The target is an Ig-like domain-containing protein.

Target sequence: MVWVEEHTGDGGVASGGAWDKLPTILTVACEGGGDVQVTMQSQGTEVAAFSVGCPAGTAGTGSVAMEAGIVRPGSFTITVDASSQNVRWSLTVTQPE

Starting binder: NEVVETLESALGDEVISLEKLEEYIDDNGIEVIKYRVILKNGKVYIADVFRKHGHPTYIWWRQ

The predicted pose of the binder on its target:
Amino acid sequence: MVWVEEHTGDGGVASGGAWDKLPTILTVACEGGGDVQVTMQSQGTEVAAFSVGCPAGTAGTGSVAMEAGIVRPGSFTITVDASSQNVRWSLTVTQPE
Amino acid sequence: NEVVETLESALGDEVISLEKLEEYIDDNGIEVIKYRVILKNGKVYIADVFRKHGHPTYIWWRQ
């Protein structure tokens, strides 16, 4: 499980310890006017890509669920490209049993 | 260097400078090292690297 608390602008995370026997859920919330483009790579292979709209007065959210086996064991990388540095976002990666 | 390799892969460019800004161990025994990262294209990031007893756990970065 990975938790990135609120961040503004472009950012990302790389983590180890993914299991290939569990599904993976990636969730992003954002606000501040604009959007974020989210991509996830598992050992160099893109396994998810989506965008989230980030309204100025409320939070937008988006998520993707990946079946077991899609995320390879070990490391993964998530990149967040924000449309402006005023966009605030957070993300969570979980592998529910 | 595992940190450099990870950042180059994630950011799509060569890391030309990795300057340690801060290092501490948190209440859970996790070593935290903060770096200023400069890429060949001139972009600058702050990266936090988290390690426990020789095991990489995660790296996150922000501009």

Every structure and binding outcome here is a computed prediction, not a measurement.

## Glutamines at 60 and 61

The starting binder has no reliable placement on the target, so its contacts are unknown. What happens with glutamine in place of both Trp60 and Trp61, on its fourth strand?

The predicted effect is negative. The placement stays uncertain, leaving no contacts to explain why.

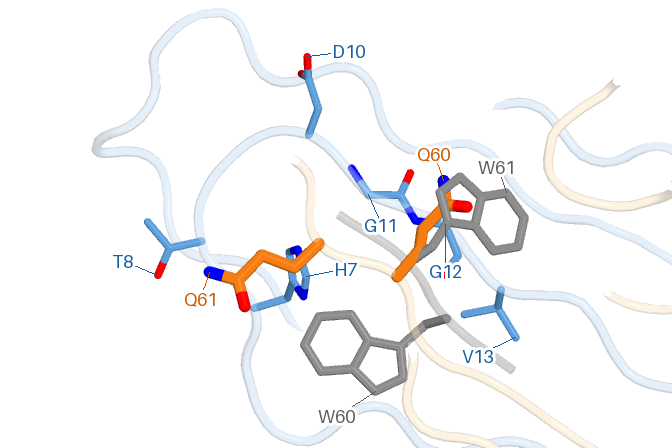
Glutamines in place of Trp60 and Trp61, overlaid near target His7 and Gly12, with old side chains gray, new ones orange and target residues blue. The close-ups each come from a single predicted structure, whose polar contacts are dashed; the text follows the consensus of the predictions, so the two can differ.

## Asparagines at 57 and 62

What about asparagine in place of both Thr57 and Arg62, on the same strand and also without known partners?

The pair is predicted to be tolerated, with no gain. The binder still finds no definite position.

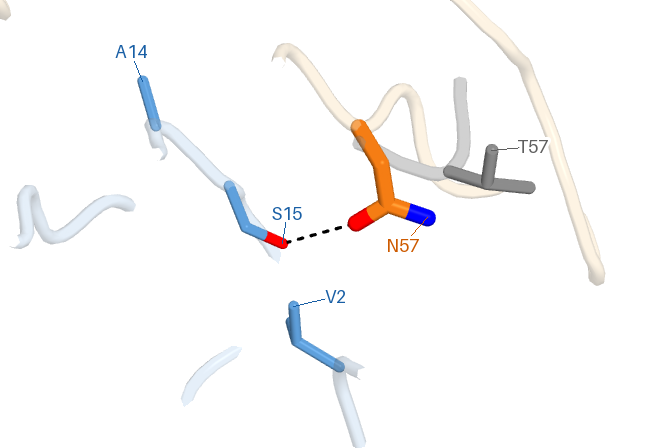
Asparagine in place of Thr57, overlaid near target Ala14 and Ser15.

## Leucine at 60, tyrosine at 61

How does the starting binder fare with leucine in place of Trp60 and tyrosine in place of Trp61?

This candidate is predicted to be damaging. It has no dependable placement, and the two swaps cannot be judged separately here.

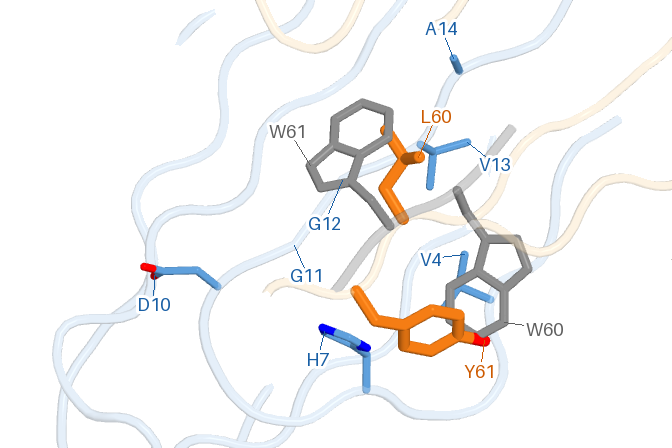
Leucine and tyrosine in place of Trp60 and Trp61, near target His7 and Val13.

## Threonine at 33

On the binder's second strand, Ile33 has no known partner either. Does threonine in place of Ile33 matter?

The predicted effect is neutral. Thr33 makes no consistent contact with the target, which may be why.

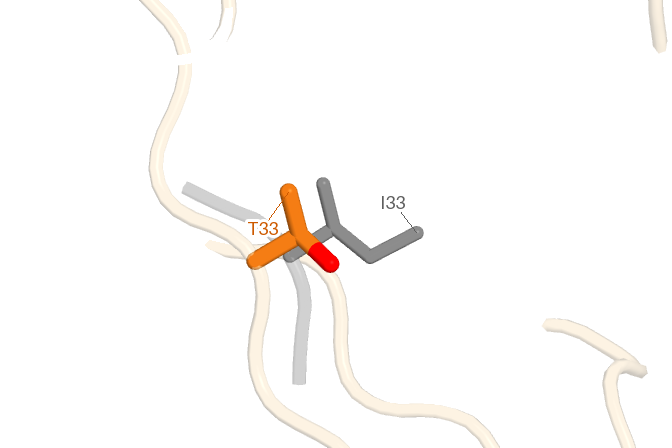
Threonine in place of Ile33, with no target residue nearby.

## Tyrosine at 61

The starting binder, its contacts unknown, remains the best design so far. What does tyrosine in place of Trp61 do alone?

It is predicted to be strongly advantageous, and this becomes the best design so far. Tyr61 rests against target His7, and the binder's fourth strand pairs with a target strand through backbone hydrogen bonds. The smaller ring may favor one alignment of the strands. Since Tyr61 did poorly alongside Leu60, the gain appears to need Trp60.

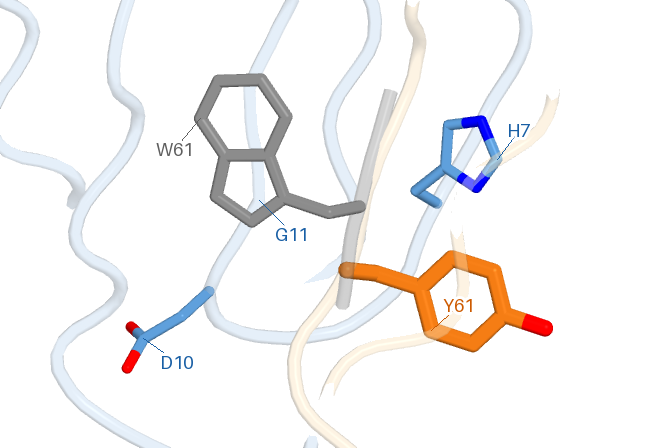
Tyrosine in place of Trp61, overlaid near target His7, Asp10 and Gly11.

## Tyrosine at 62

Binder Arg62 now shares a backbone hydrogen bond with target Asp10. What follows from tyrosine in place of Arg62?

The predicted effect is strongly negative. The binder shifts: Tyr62 meets target His7, and Tyr58 reaches target Val2, Trp3 and Ser15. Meanwhile His55 leaves target Gly16 and Gly17, and Thr57 loses its hydrogen bond to target Ser15. A positive arginine near the acidic Asp10 may help keep the strands aligned.

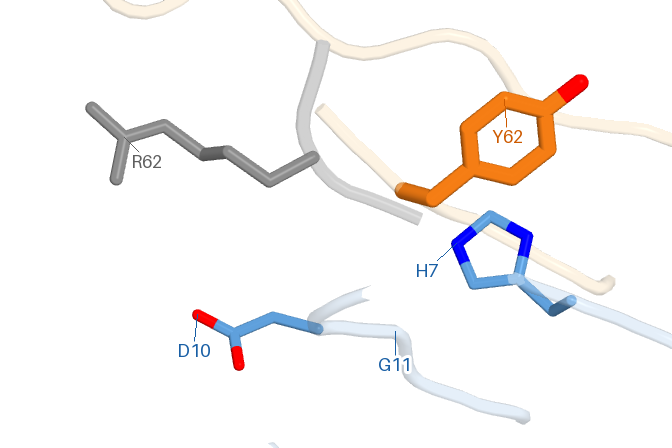
Tyrosine in place of Arg62, overlaid near target His7 and Asp10.

## Arginine at 34

Binder Lys34, on the second strand, has no regular target partner. Would arginine in place of Lys34 change anything?

The swap is predicted to be tolerated and is not kept. Arginine preserves the charge and likewise finds no lasting contact.

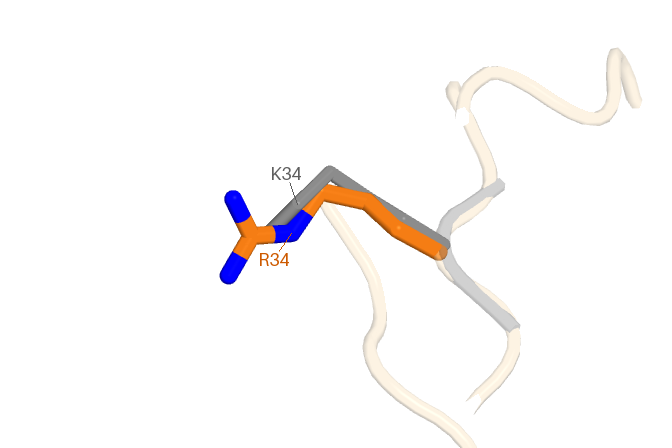
Arginine in place of Lys34, with no target residue nearby.

## Arginine at 28, phenylalanine at 60

Binder Trp60 covers target Gly11, Gly12, Val13, Ala14 and Thr77, with a backbone hydrogen bond to Gly12; Asn28, in a binder loop, has no stable contact. What about arginine in place of Asn28 and phenylalanine in place of Trp60?

The predicted effect is neutral, and neither swap is retained. Arg28 stays free. Phe60 keeps the backbone bond but gives up Ala14 and Thr77, and binder Ile59 loses target Val13. A smaller aromatic ring may suffice in this setting.

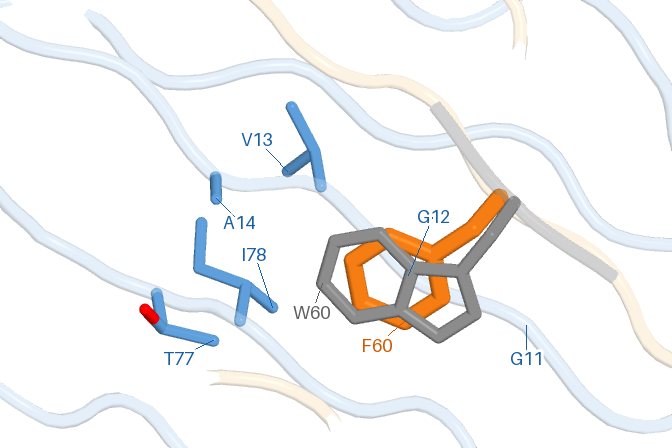
Phenylalanine in place of Trp60, near target Gly11 to Ala14 and Thr77.

## Asparagine at 59, serine at 60

Beside Trp60 and its glycine-rich patch, binder Ile59 touches target Val4, His7 and Val13. What comes of asparagine in place of Ile59 and serine in place of Trp60?

This candidate is predicted to be severely damaging. The binder can no longer be placed reliably, probably because small polar groups cannot replace the buried nonpolar surface.

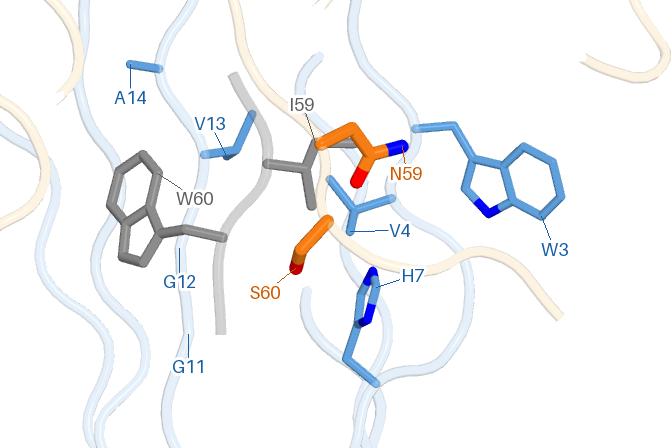
Asparagine and serine in place of Ile59 and Trp60, overlaid on the earlier placement near target Val4, His7 and Val13.

## Threonine at 30, tryptophan at 61

Binder Ile30 has no consistent partner, while Tyr61 leans on target His7. What happens with threonine in place of Ile30 and tryptophan in place of Tyr61?

The predicted effect is strongly negative. Thr30 stays out of contact, but Trp61 takes over the patch Trp60 occupied, and the strand slips by one residue. Adjacent tryptophans may compete for one site, which could also explain the uncertain starting placement.

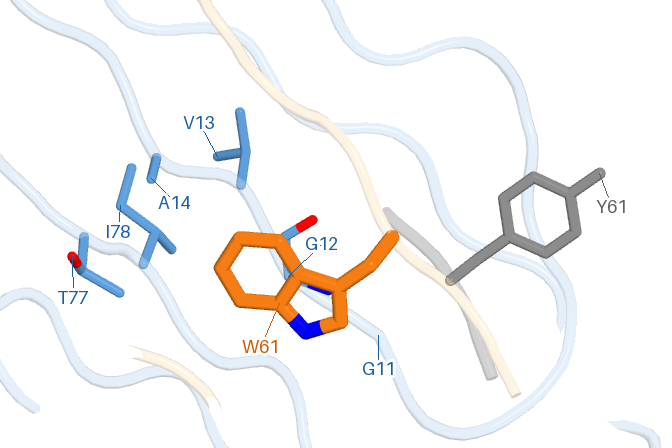
Tryptophan in place of Tyr61, overlaid near target Gly11 to Ala14 and Thr77.

## Asparagine at 60

Binder Trp60 spans target Gly11 to Ala14 and Thr77. With Ile59 untouched, what does asparagine in place of Trp60 do?

The swap is predicted to be severely damaging, and the placement again becomes uncertain. Glycines leave the target backbone exposed, a flat surface that probably suits a broad ring far better than a short amide.

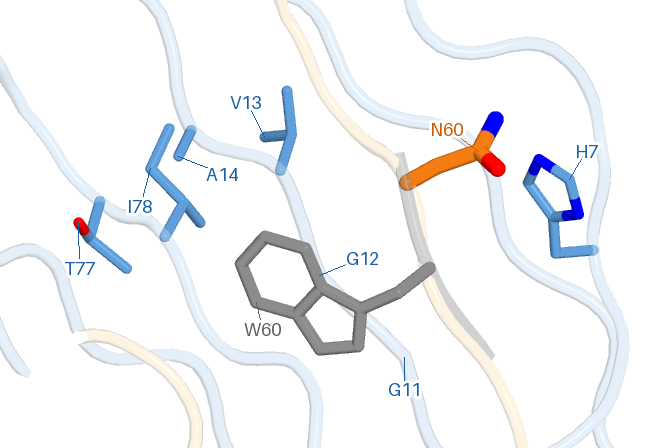
Asparagine in place of Trp60, overlaid on the earlier placement near target Gly12 and Thr77.

## Threonine at 55, isoleucine at 58

Binder His55 touches target Gly16 and Gly17; Tyr58 lies against target Ala14 and shares a backbone hydrogen bond with it. How do threonine in place of His55 and isoleucine in place of Tyr58 fare?

The predicted effect is positive, and both join Tyr61 in the best design so far. Thr55 touches only Gly16, and Ile58 keeps only the backbone bond, so contacts do not explain the gain. Both residues are beta-branched, a shape that favors strands and may steady this one.

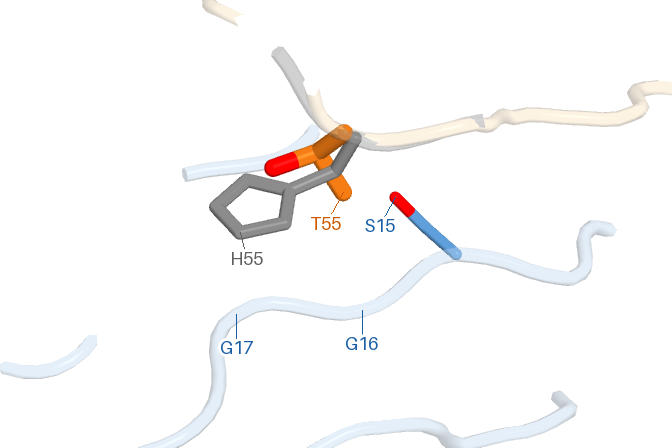
Threonine in place of His55, near target Ser15, Gly16 and Gly17.

## Lysine at 27

Asp27 sits in a binder loop without regular target contact. Does reversing its charge, with lysine in place of Asp27, matter?

The reversal is predicted to be tolerated but is not carried forward. Lys27 also lacks a partner, so the target probably feels little difference.

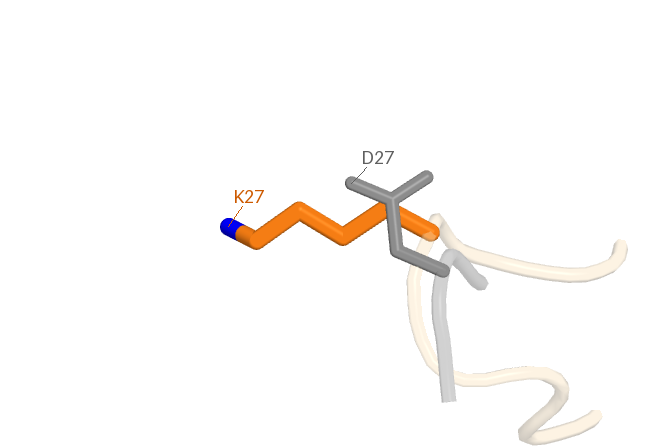
Lysine in place of Asp27, with no target residue nearby.

## Positions 28 and 60 revisited

Binder Asn28 is still free, and Trp60 still covers its patch. With Thr55 and Ile58 present, what about arginine in place of Asn28 and phenylalanine in place of Trp60?

This time the pair is predicted to be damaging. Arg28 finds no partner, and Phe60 again misses target Ala14 and Thr77. Reduced coverage is a plausible cost, though the contacts do not show why it was tolerated earlier.

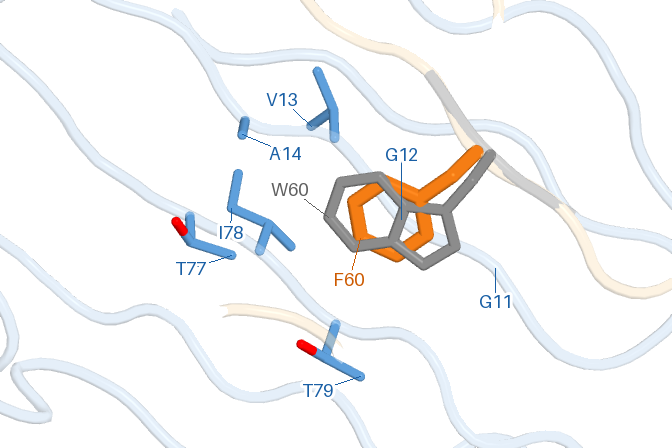
Phenylalanine in place of Trp60, near target Gly12, Ala14 and Thr77.

## Tyrosine at 58

Binder Ile58 meets target Ala14 only through a backbone hydrogen bond. What if we put tyrosine in place of Ile58, keeping Thr55?

The predicted effect is strongly negative. Yet Tyr58 keeps the bond and adds packing against Ala14, while binder Ile59 gains target His7. Isoleucine therefore matters in its own right, perhaps through strand shape; extra contacts need not mean a better design.

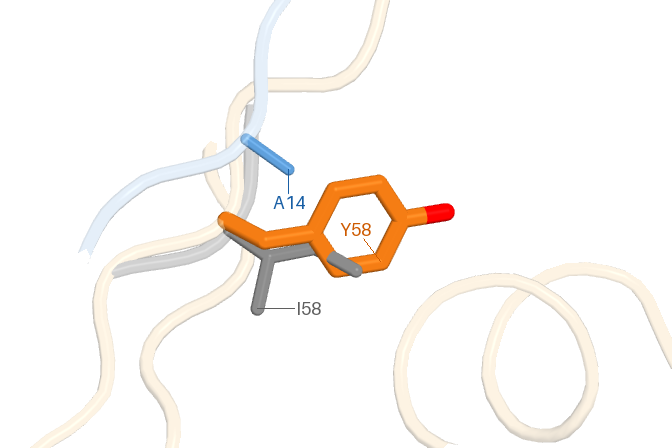
Tyrosine in place of Ile58, beside target Ala14.

## Leucine at 57

Binder Thr57 both touches target Ser15 and hydrogen bonds to it. How does leucine in place of Thr57 compare?

It is predicted to be damaging. Leu57 still touches Ser15 but has no hydroxyl, and the lost hydrogen bond is the likely cost.

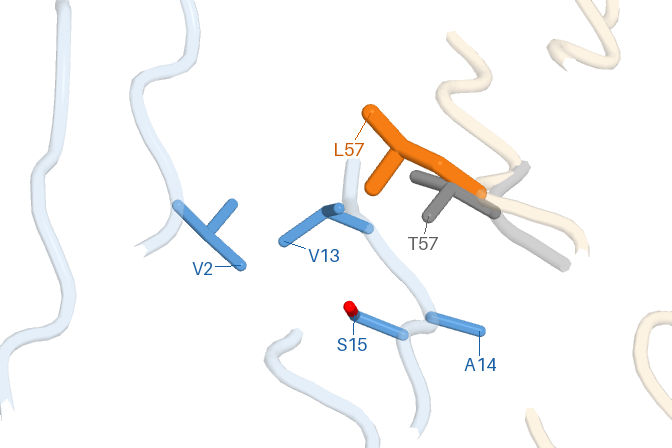
Leucine in place of Thr57, near target Ala14 and Ser15.

## Methionine at 60

The rings of binder Trp60 reach across target Gly11 to Ala14 and Thr77. What does methionine in place of Trp60 bring?

The predicted effect is strongly negative. Met60 keeps the backbone bond but covers only Gly12 and Val13. Binder Ile59 loses target Val13, although Pro56 gains a backbone bond to target Gly16. A flexible nonpolar chain seems a poor substitute for flat rings.

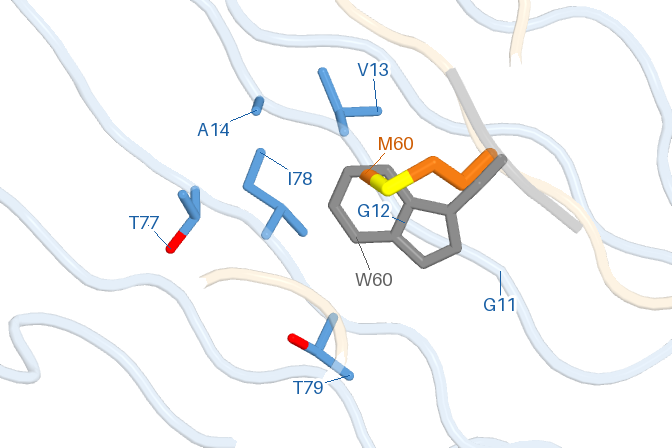
Methionine in place of Trp60, near target Gly12, Val13 and Thr77.

## Tyrosine at 58, leucine at 60

Binder Ile58 bonds to the backbone of target Ala14, and Trp60 covers the glycine-rich patch. What results from tyrosine in place of Ile58 and leucine in place of Trp60?

This candidate is predicted to be severely damaging, and no reliable placement remains. Both swaps probably contribute: Tyr58 is unfavorable alone, and leucine lacks an aromatic face.

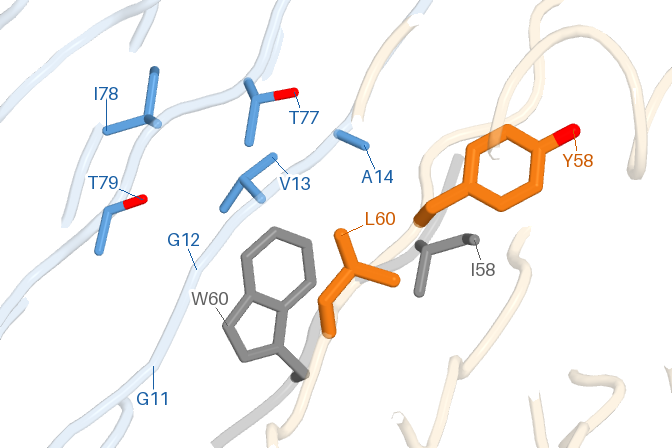
Tyrosine and leucine in place of Ile58 and Trp60, near target Gly12, Ala14 and Thr77.

## Arginine at 28, tyrosine at 58

Binder Asn28 has no stable contact, and Ile58 has its backbone bond to target Ala14. What about arginine in place of Asn28 with tyrosine in place of Ile58?

The predicted effect is negative. Tyr58 keeps the bond and again lies against Ala14, while Arg28 stays free. The penalty is milder than with Tyr58 alone, for reasons the contacts do not reveal.

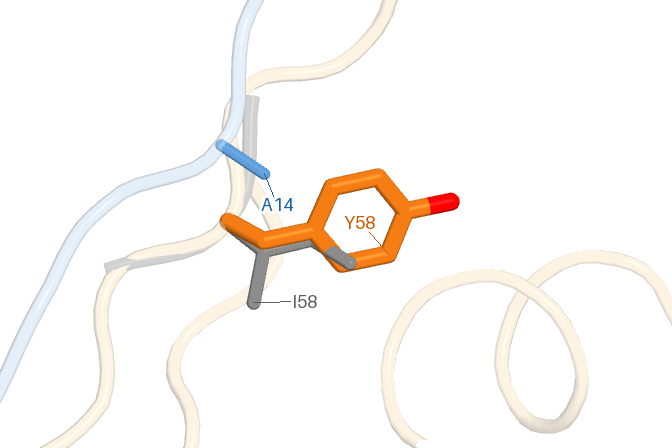
Tyrosine in place of Ile58, next to target Ala14.

## What the predictions favor

The best design overall carries threonine in place of His55, isoleucine in place of Tyr58 and tyrosine in place of Trp61. Together they are predicted to be strongly advantageous over the start, with a confidently modelled interface.

Final binder: NEVVETLESALGDEVISLEKLEEYIDDNGIEVIKYRVILKNGKVYIADVFRKHGTPTIIWYRQ

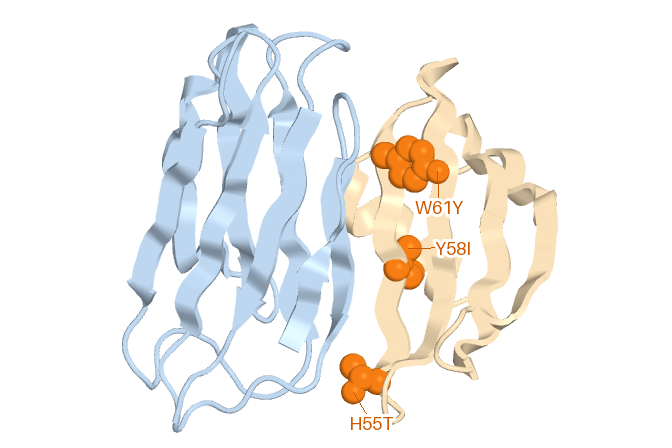
The final complex, with the target pale blue, the binder pale orange and the changed side chains as orange spheres.

The predictions favor a binder strand whose backbone pairs with target Ala14, Gly12 and Asp10 through positions 58, 60 and 62. Position 60 does best with tryptophan, spread over the glycine-rich patch and target Thr77, and position 61 with tyrosine against target His7.

Around this core, the favored binder has arginine at 62, forming a salt bridge with target Asp10, and nonpolar isoleucine at 59 against target Val4 and Val13. Isoleucine is preferred to tyrosine at 58, and a hydrogen-bonding threonine at 57 suits target Ser15. Binder Thr55 touches target Gly16, though its separate contribution is untested.

The predictions argue against nonaromatic residues at 60, a second tryptophan at 61, tyrosine at 58 or 62, and leucine at 57. Single swaps away from the interface make little predicted difference.